The target is bifunctional adenosylcobinamide kinase/adenosylcobinamide-phosphate guanylyltransferase from Eubacteriales, or possibly one domain of it: MILIIGGAYQGKLAFAKEKFNVNDKNIFFCNDESINIDFDKKIIANIDKFILAMLKNNIEPIIYIKDNIDKFKNKIITCEDISCGIVPIDYEMRMLRESIGHCLSILSKNSDKVVRLFCGIPMELK

The starting design is an 85-residue minibinder: SPYIPYREAMALMYRMDGLHERLAELAEALDLEGNPDEERAERAFRRLKRYFARFVERGSMSVAEAREVRRLLDEMSRAVDRIES

Backbone model:
């Protein structure tokens, strides 16, 4: 498993596609309205939106990822890094931030490589 | 030591990342084509990227490099602030 983290405008998906030579047809785009992932795809993009969708549906994303960790094996995962910046004021945004952080910890422990993009500059963390 | 602490160089890189995100958000909300402050911010940003590409490759940043990086960050920050005002 490979984990790619960075802000919304950092080119995470473009980096993943180019670095690992993945066709657009092999990309699953998470969104905040669906709790389903197509695990036949190589890239699972925007897992932060999947986490939000699970929270909206009263499903614990941390438990789901732990129970299904084998399905993420050999996948390339992108996540928006919302842990940078000022601590959110409202309760819901704080819960999302904490849930993403915990999920990223689990995914990172199970990743062979973790890359963070800083303005498009890849920095290998692991 | 001719080098700044690693944590300090990382903090400067996070500062660049945040400024670029602010500029991208402004560009999405406003039409910045031809805006002289957007051009100033973009020029500073391109130079900053070169310094940070070297930092990521080498694992270190000299005191002299850090001084230039801080100047460029201040220049970019002022330009972005002028766009917002």

The site combines two stretches of the target, Gly6 to Gln10 and Arg116 to Met123. It offers an aromatic ring at Tyr9, a positive charge at Arg116 and a nonpolar surface made of Phe118, Cys119, Ile121 and Met123. The binder meets it with its first two helices. All structures and outcomes here are computed, and none is measured. Each round mutates the parent, meaning the best design so far, and is judged against it.

What happens when the binder has leucine in place of both Met13 and Phe45?

The design ranks far lower. In the parent, Met13 on the first helix rests on the target's Phe118, and Phe45 on the second meets the target's Cys119. Leucine stays nonpolar but changes the shape, which may spoil the fit. The variant has no reliable pose, and neither mutation can be blamed alone.

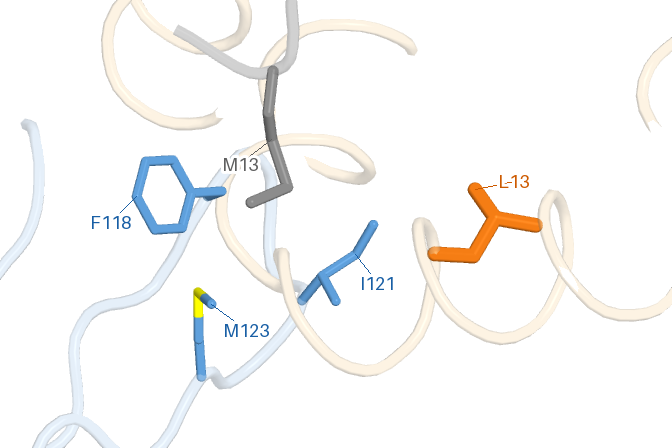
Leucine (orange) in place of Met13 (gray), laid onto the parent's pose, with target residues Phe118, Ile121 and Met123 (blue). These views use one predicted model apiece and draw its polar contacts as dashes; the text counts only contacts that most of the models share.

How does the first helix take asparagine in place of Glu28?

The mutation is predicted to be harmless but brings no gain, so the parent stays. Glu28 hydrogen-bonds to the target's Tyr9, whereas the shorter asparagine makes no lasting contact. The binder's Val56 also loses the target's Met123. Neither contact appears essential here.

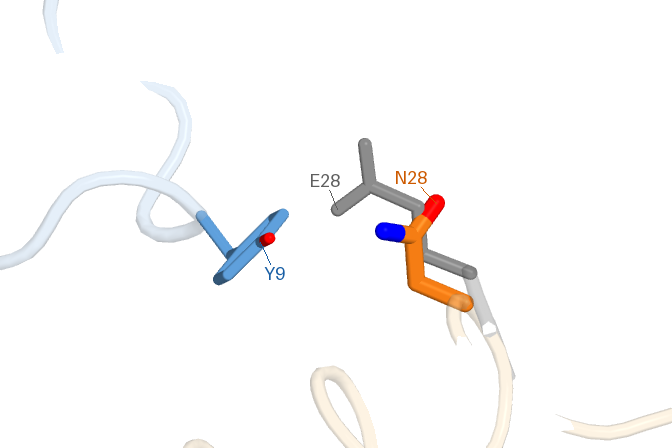
Asparagine in place of Glu28, with the target's Tyr9.

What of isoleucine in place of Met10 and Glu28, glutamate in place of Tyr14 and leucine in place of Ala24?

The predicted effect is negative. The parent's Met10 and Tyr14 share the target's Phe118, while its Ala24 and Glu28 meet the target's Tyr9. Trading a ring for a charge beside a nonpolar surface could be costly, but four mutations and an uncertain pose leave the cause open.

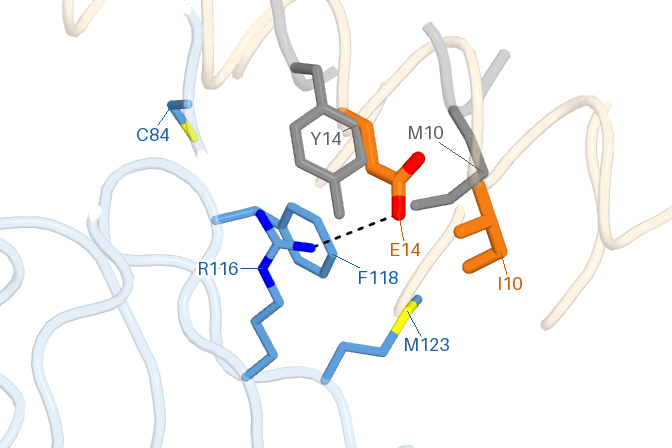
Glutamate in place of Tyr14 and isoleucine in place of Met10, with the target's Cys84, Arg116, Phe118 and Met123.

How do asparagine in place of Met16 and glutamine in place of Ala24 fare?

The calculation strongly disfavors the pair. Met16 lies against the target's Cys119 and Ala24 against its Tyr9. Polar amides may suit these packing positions poorly, though the variant cannot be placed well enough to tell.

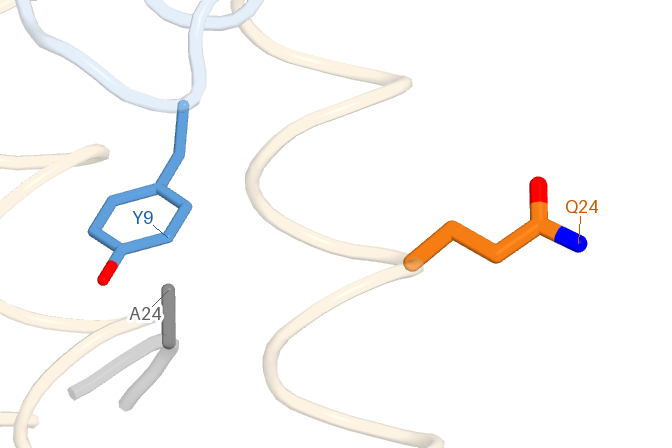
Glutamine in place of Ala24, laid onto the parent's pose, with the target's Tyr9.

What follows from phenylalanine in place of Met13, methionine in place of Ala24 and tyrosine in place of Glu25 and Val56?

This variant is predicted to bind much more weakly. All four side chains grow, including the parent's Met13 against the target's Phe118 and its Val56 against the target's Ile121 and Met123. Crowding is plausible, but no dependable pose confirms it.

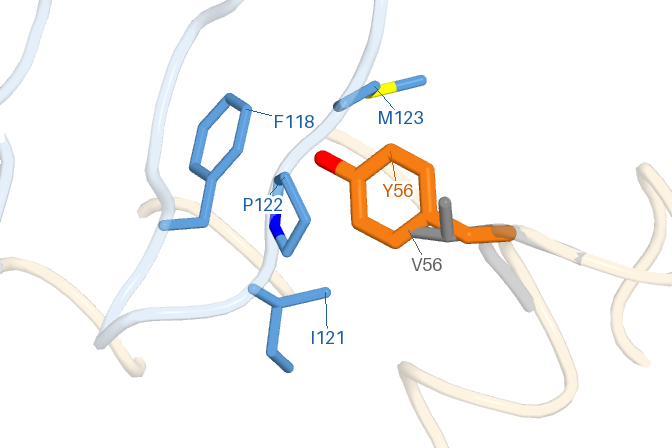
Tyrosine in place of Val56, laid onto the parent's pose, with the target's Phe118, Ile121, Pro122 and Met123.

What does glutamate in place of Asp17 do in the first helix?

It ranks far higher and becomes the parent. Both acids form a salt bridge with the target's Arg116 and touch its Phe118. Aspartate also hydrogen-bonds to the target's Gln10 and Cys119 backbone, whereas glutamate lies against Gln10. Elsewhere, the binder's His20 gains a hydrogen bond to the backbone of the target's Tyr9, and the binder's Glu25 and Glu28 settle against that tyrosine. The extra methylene may let the helix sit better while keeping the charge pair.

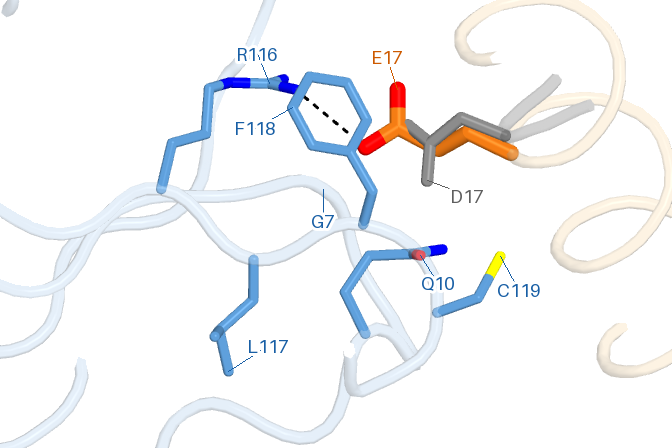
Glutamate in place of Asp17, with target residues including Gln10, Arg116 and Phe118.

What comes of aspartate in place of Glu17 and Glu25, arginine in place of Glu28 and methionine in place of Lys49?

The set is predicted to be very harmful. It reverses the previous gain and alters two neighbors of the target's Tyr9, while the parent's Lys49 only grazes the target. The shorter acid at position 17 probably contributes, although the new contacts are unresolved.

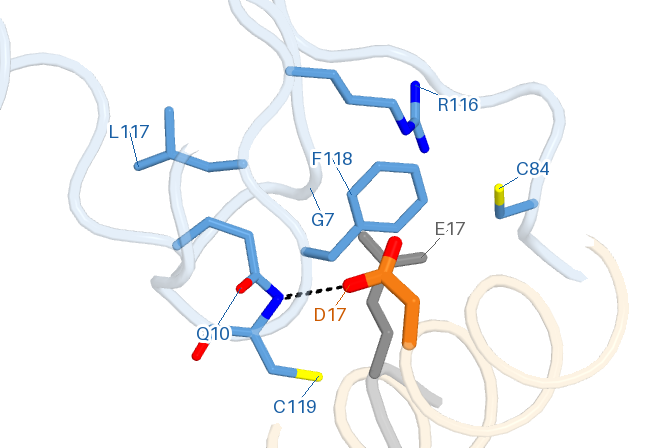
Aspartate in place of Glu17, with target residues including Gln10, Arg116 and Phe118.

How does the first helix respond to glycine in place of Met16 and valine in place of His20?

The calculation favors the pair, and both are carried forward. Glycine gives up most of methionine's contact with the target's Cys119. Valine still touches that cysteine but loses histidine's hydrogen bond, and the binder's Met13 leaves the target's Met123. In return, the Glu17 backbone hydrogen-bonds to the target's Gln10, and the binder's Glu21 and Phe52 reach the target's Ala8 and Cys119, respectively. Smaller side chains may allow a closer approach, outweighing glycine's usual cost in a helix.

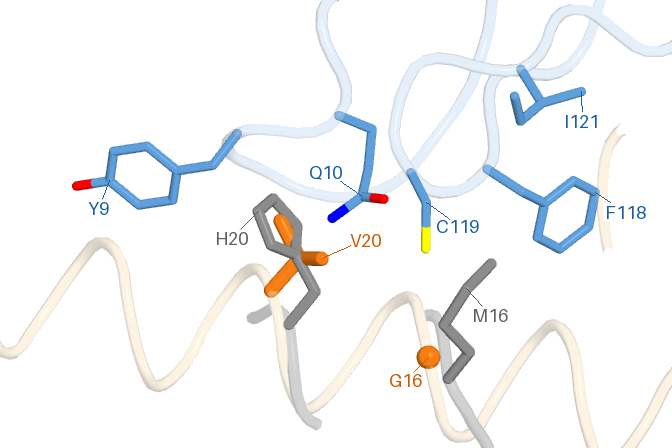
Valine in place of His20 and glycine in place of Met16, with the target's Tyr9, Gln10, Phe118, Cys119 and Ile121.

What is the effect of arginine in place of Leu12?

The design ranks far lower. Contacts do not explain this, since Leu12 has no consistent target partner and the variant's placement is uncertain. A charge here may disturb how the first helix packs within the binder.

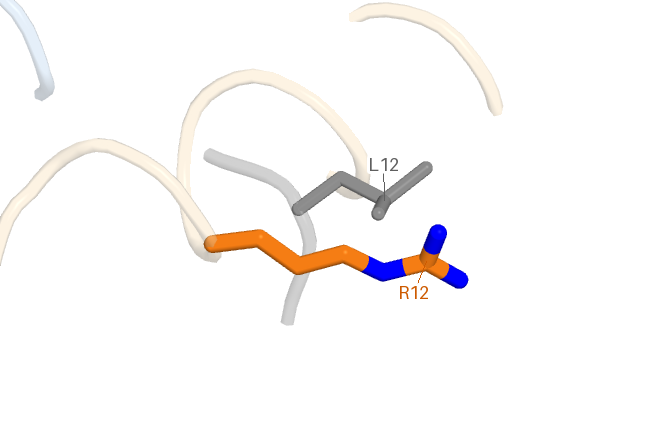
Arginine in place of Leu12, with no target residue near enough to draw.

Where do lysine in place of Met10 and methionine in place of Glu21 lead?

The predicted effect is strongly negative. The parent's Met10 covers the target's Phe118 and Met123, and its Glu21 touches the target's Ala8. Burying lysine's charge on that nonpolar surface could be expensive, but the mutations are not separated and no trustworthy pose emerges.

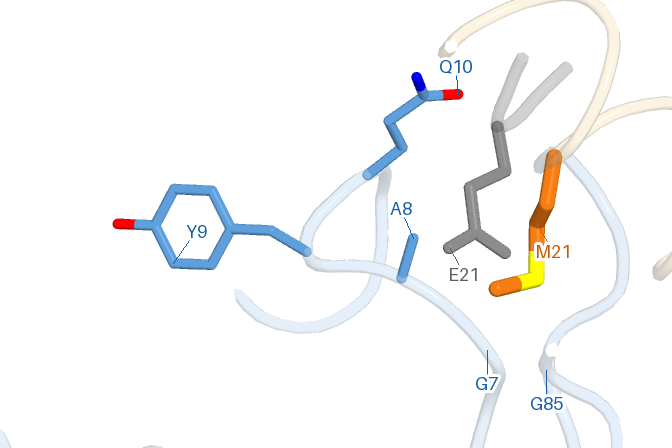
Methionine in place of Glu21, with target residues including Ala8, Tyr9 and Gln10.

What does tyrosine in place of Ala24 change?

The predicted effect is neutral, and the parent is kept. Both side chains rest on the target's Tyr9, so there seems to be room for a ring. The binder's Glu21 also comes near the target's Glu80, and their repulsion might offset any benefit.

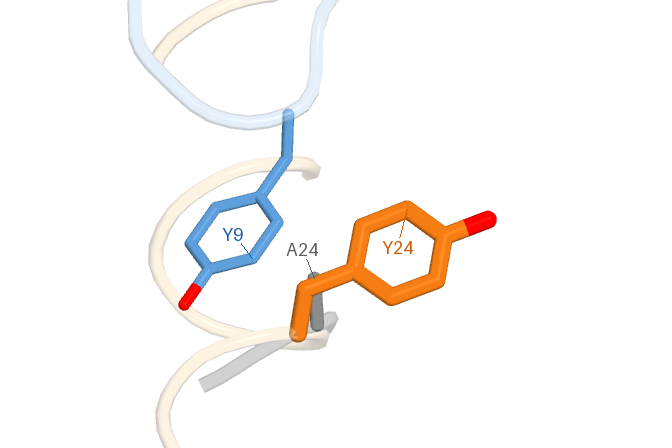
Tyrosine in place of Ala24, with the target's Tyr9.

How about arginine in place of Glu17 and serine in place of Val56?

Binding is predicted to be much weaker. The parent's Glu17 pairs with the target's Arg116 and hydrogen-bonds to its Gly7 backbone, while Val56 sits on the target's Ile121 and Met123. Reversing the charge and shrinking a nonpolar contact could both hurt, though the variant finds no clear position.

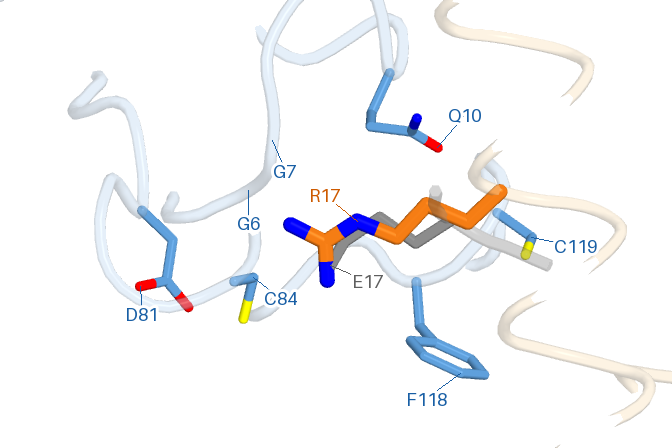
Arginine in place of Glu17, with target residues including Gly7, Gln10, Asp81 and Phe118.

What happens with threonine in place of Glu25?

It ranks about level with the parent and is not adopted. Glutamate lies against the target's Tyr9, which the shorter threonine only brushes. That contact appears to contribute little.

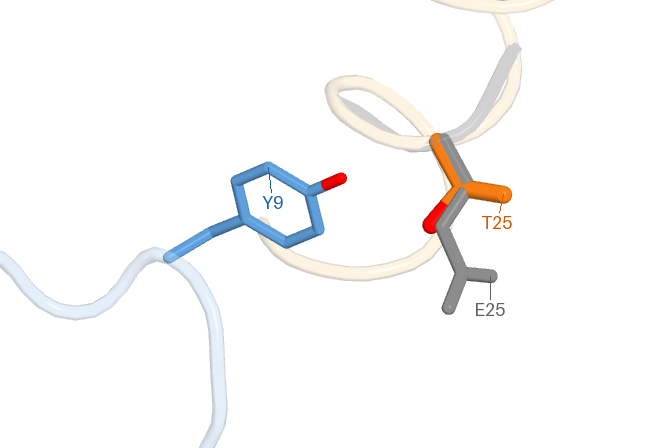
Threonine in place of Glu25, with the target's Tyr9.

What results from methionine in place of Glu17 and tyrosine in place of Lys49?

The pair is heavily disfavored by the calculation. Methionine has roughly glutamate's reach but cannot form its salt bridge with the target's Arg116. Tyrosine adds bulk where lysine scarcely meets the target's Cys119 and Ile121. The lost charge is a likely cause, but the pose is doubtful and either mutation could contribute.

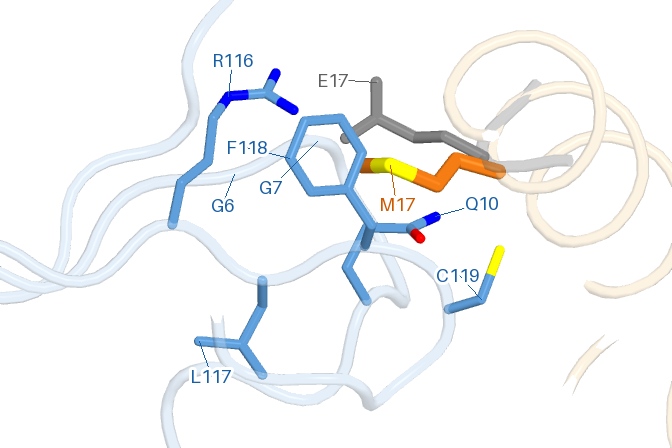
Methionine in place of Glu17, laid onto the parent's pose, with target residues including Gln10, Arg116 and Phe118.

How does the binder fare with leucine in place of Ala24 and methionine in place of Phe52?

It ranks lower. Leucine keeps contact with the target's Tyr9, methionine on the second helix reaches the target's Phe118 as well as Cys119, and the binder's Lys49 gains the target's Ile121. These added contacts do not explain the decline. Perhaps the rigid ring supports the binder better than a flexible chain.

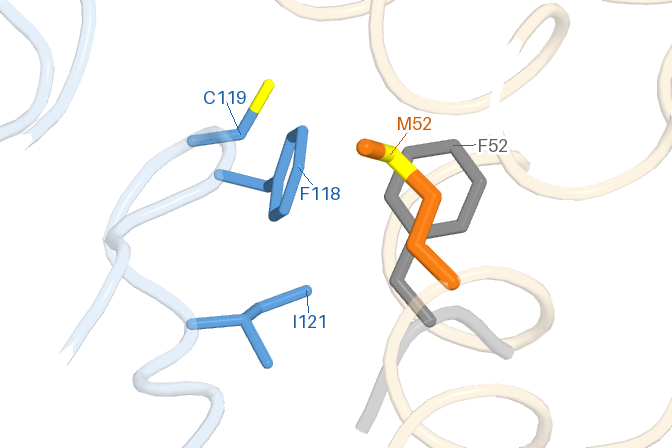
Methionine in place of Phe52, with the target's Phe118, Cys119 and Ile121.

What of serine in place of Pro5, tyrosine in place of Ala24, threonine in place of Glu25 and alanine in place of Met76?

This design is predicted to bind more tightly and becomes the parent. Tyr24 rests on the target's Tyr9, which Thr25 only skims. The binder's Tyr6 and Val20 gain the target's Met123 and Tyr9, respectively, while its Phe45 leaves the target's Cys119 and its Glu21 nears the target's Glu80. Positions 5, in a loop, and 76, in the third helix, have no stable target contact before or after. Since the other two mutations are neutral singly, the gain may come from these indirect changes or from the combination.

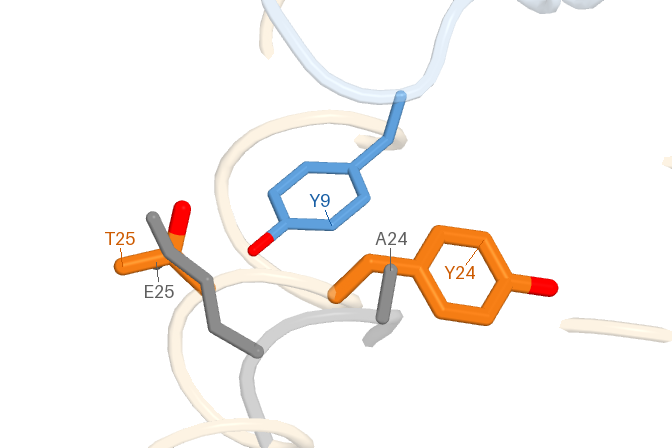
Tyrosine in place of Ala24 and threonine in place of Glu25, with the target's Tyr9.

What do leucine in place of Tyr14 and methionine in place of Glu28 bring?

Together they are predicted to be harmful. Tyr14 spans the target's Arg116 and Phe118, but leucine reaches only Phe118. Methionine keeps glutamate's contact with the target's Tyr9. The binder's Val20 and Lys49 also lose the target's Tyr9 and Ile121, respectively. The missing ring may matter most, though it is not tested alone.

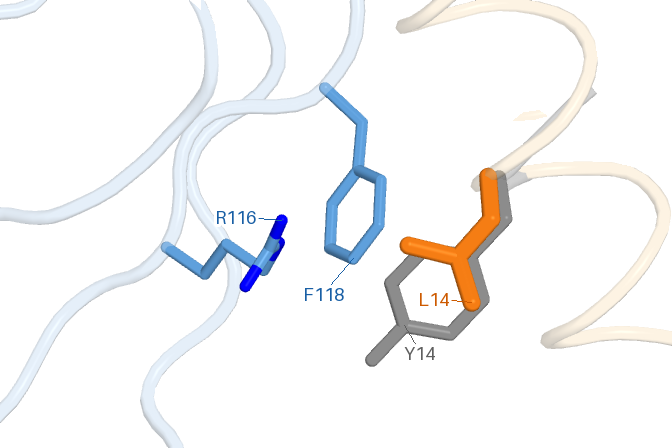
Leucine in place of Tyr14, with the target's Arg116 and Phe118.

How does arginine in place of Glu17 fare on its own?

It ranks far lower. Arginine forms a salt bridge with the target's Asp81 and a hydrogen bond to that residue's backbone, but brings a like charge beside the target's Arg116. The binder's Tyr14 switches from packing against Arg116 to hydrogen-bonding with it, and the binder's Tyr6 and Lys49 lose the target's Met123 and Cys119, respectively. The new salt bridge apparently cannot make up for turning the old one into a repulsion.

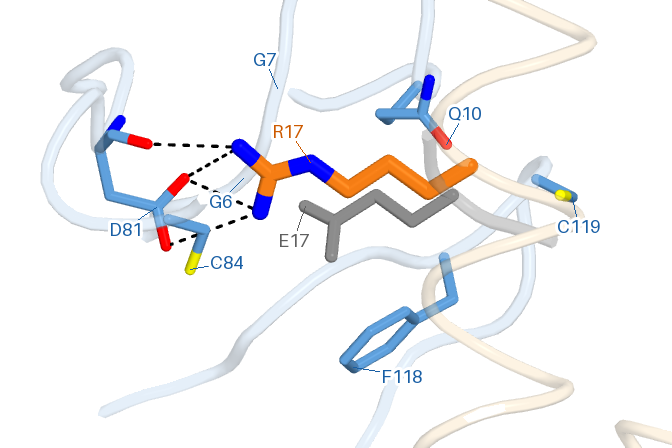
Arginine in place of Glu17, with target residues including Gly7, Gln10, Asp81 and Phe118.

What follows from valine in place of Tyr6 and glutamate in place of Phe52?

The calculation strongly disfavors them. The parent's Tyr6 touches the target's Met123, and its Phe52 covers the target's Cys119 and Ile121. Valine may fall short, and glutamate would bring charge to a nonpolar patch, but the variant's pose is too uncertain to check either idea.

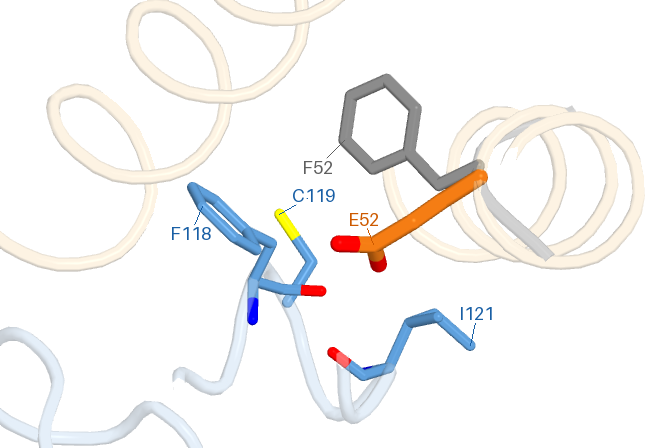
Glutamate in place of Phe52, laid onto the parent's pose, with the target's Phe118, Cys119 and Ile121.

The best design overall comes from the sixteenth round: SPYISYREAMALMYRGEGLVERLYTLAEALDLEGNPDEERAERAFRRLKRYFARFVERGSMSVAEAREVRRLLDEASRAVDRIES

It carries Ser5, Gly16, Glu17, Val20, Tyr24, Thr25 and Ala76. It ranks far higher than the start, and its interface is predicted with confidence.

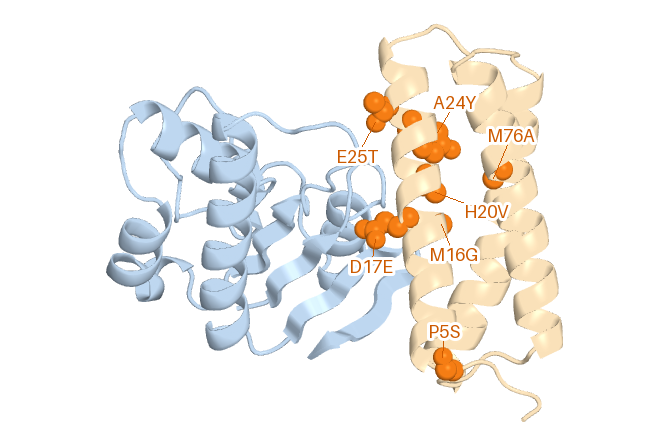
The final complex, with the target pale blue, the binder pale orange and side chains that differ from the start as orange spheres.

Against this target, the predictions most clearly favor glutamate at binder position 17, where it pairs with the target's Arg116 and reaches its Gly7 and Gln10. Aspartate and arginine both rank far lower. Around it, the favored design covers the target's Phe118, Cys119, Ile121 and Met123 with the binder's aromatic or nonpolar Tyr6, Met10, Met13, Tyr14, Phe52 and Val56, although the evidence for these comes from combined mutations. Glycine at binder position 16 and valine at 20 are favored as a pair.

The binder positions facing the target's Tyr9 are more forgiving, accepting alanine or tyrosine at 24, glutamate or threonine at 25, and glutamate or asparagine at 28. The predictions argue against losing the acid at 17, bringing charge onto the nonpolar patch, and assuming that one nonpolar side chain can stand in for another. They also favor leucine over arginine at binder position 12, even though that leucine has no lasting contact with the target.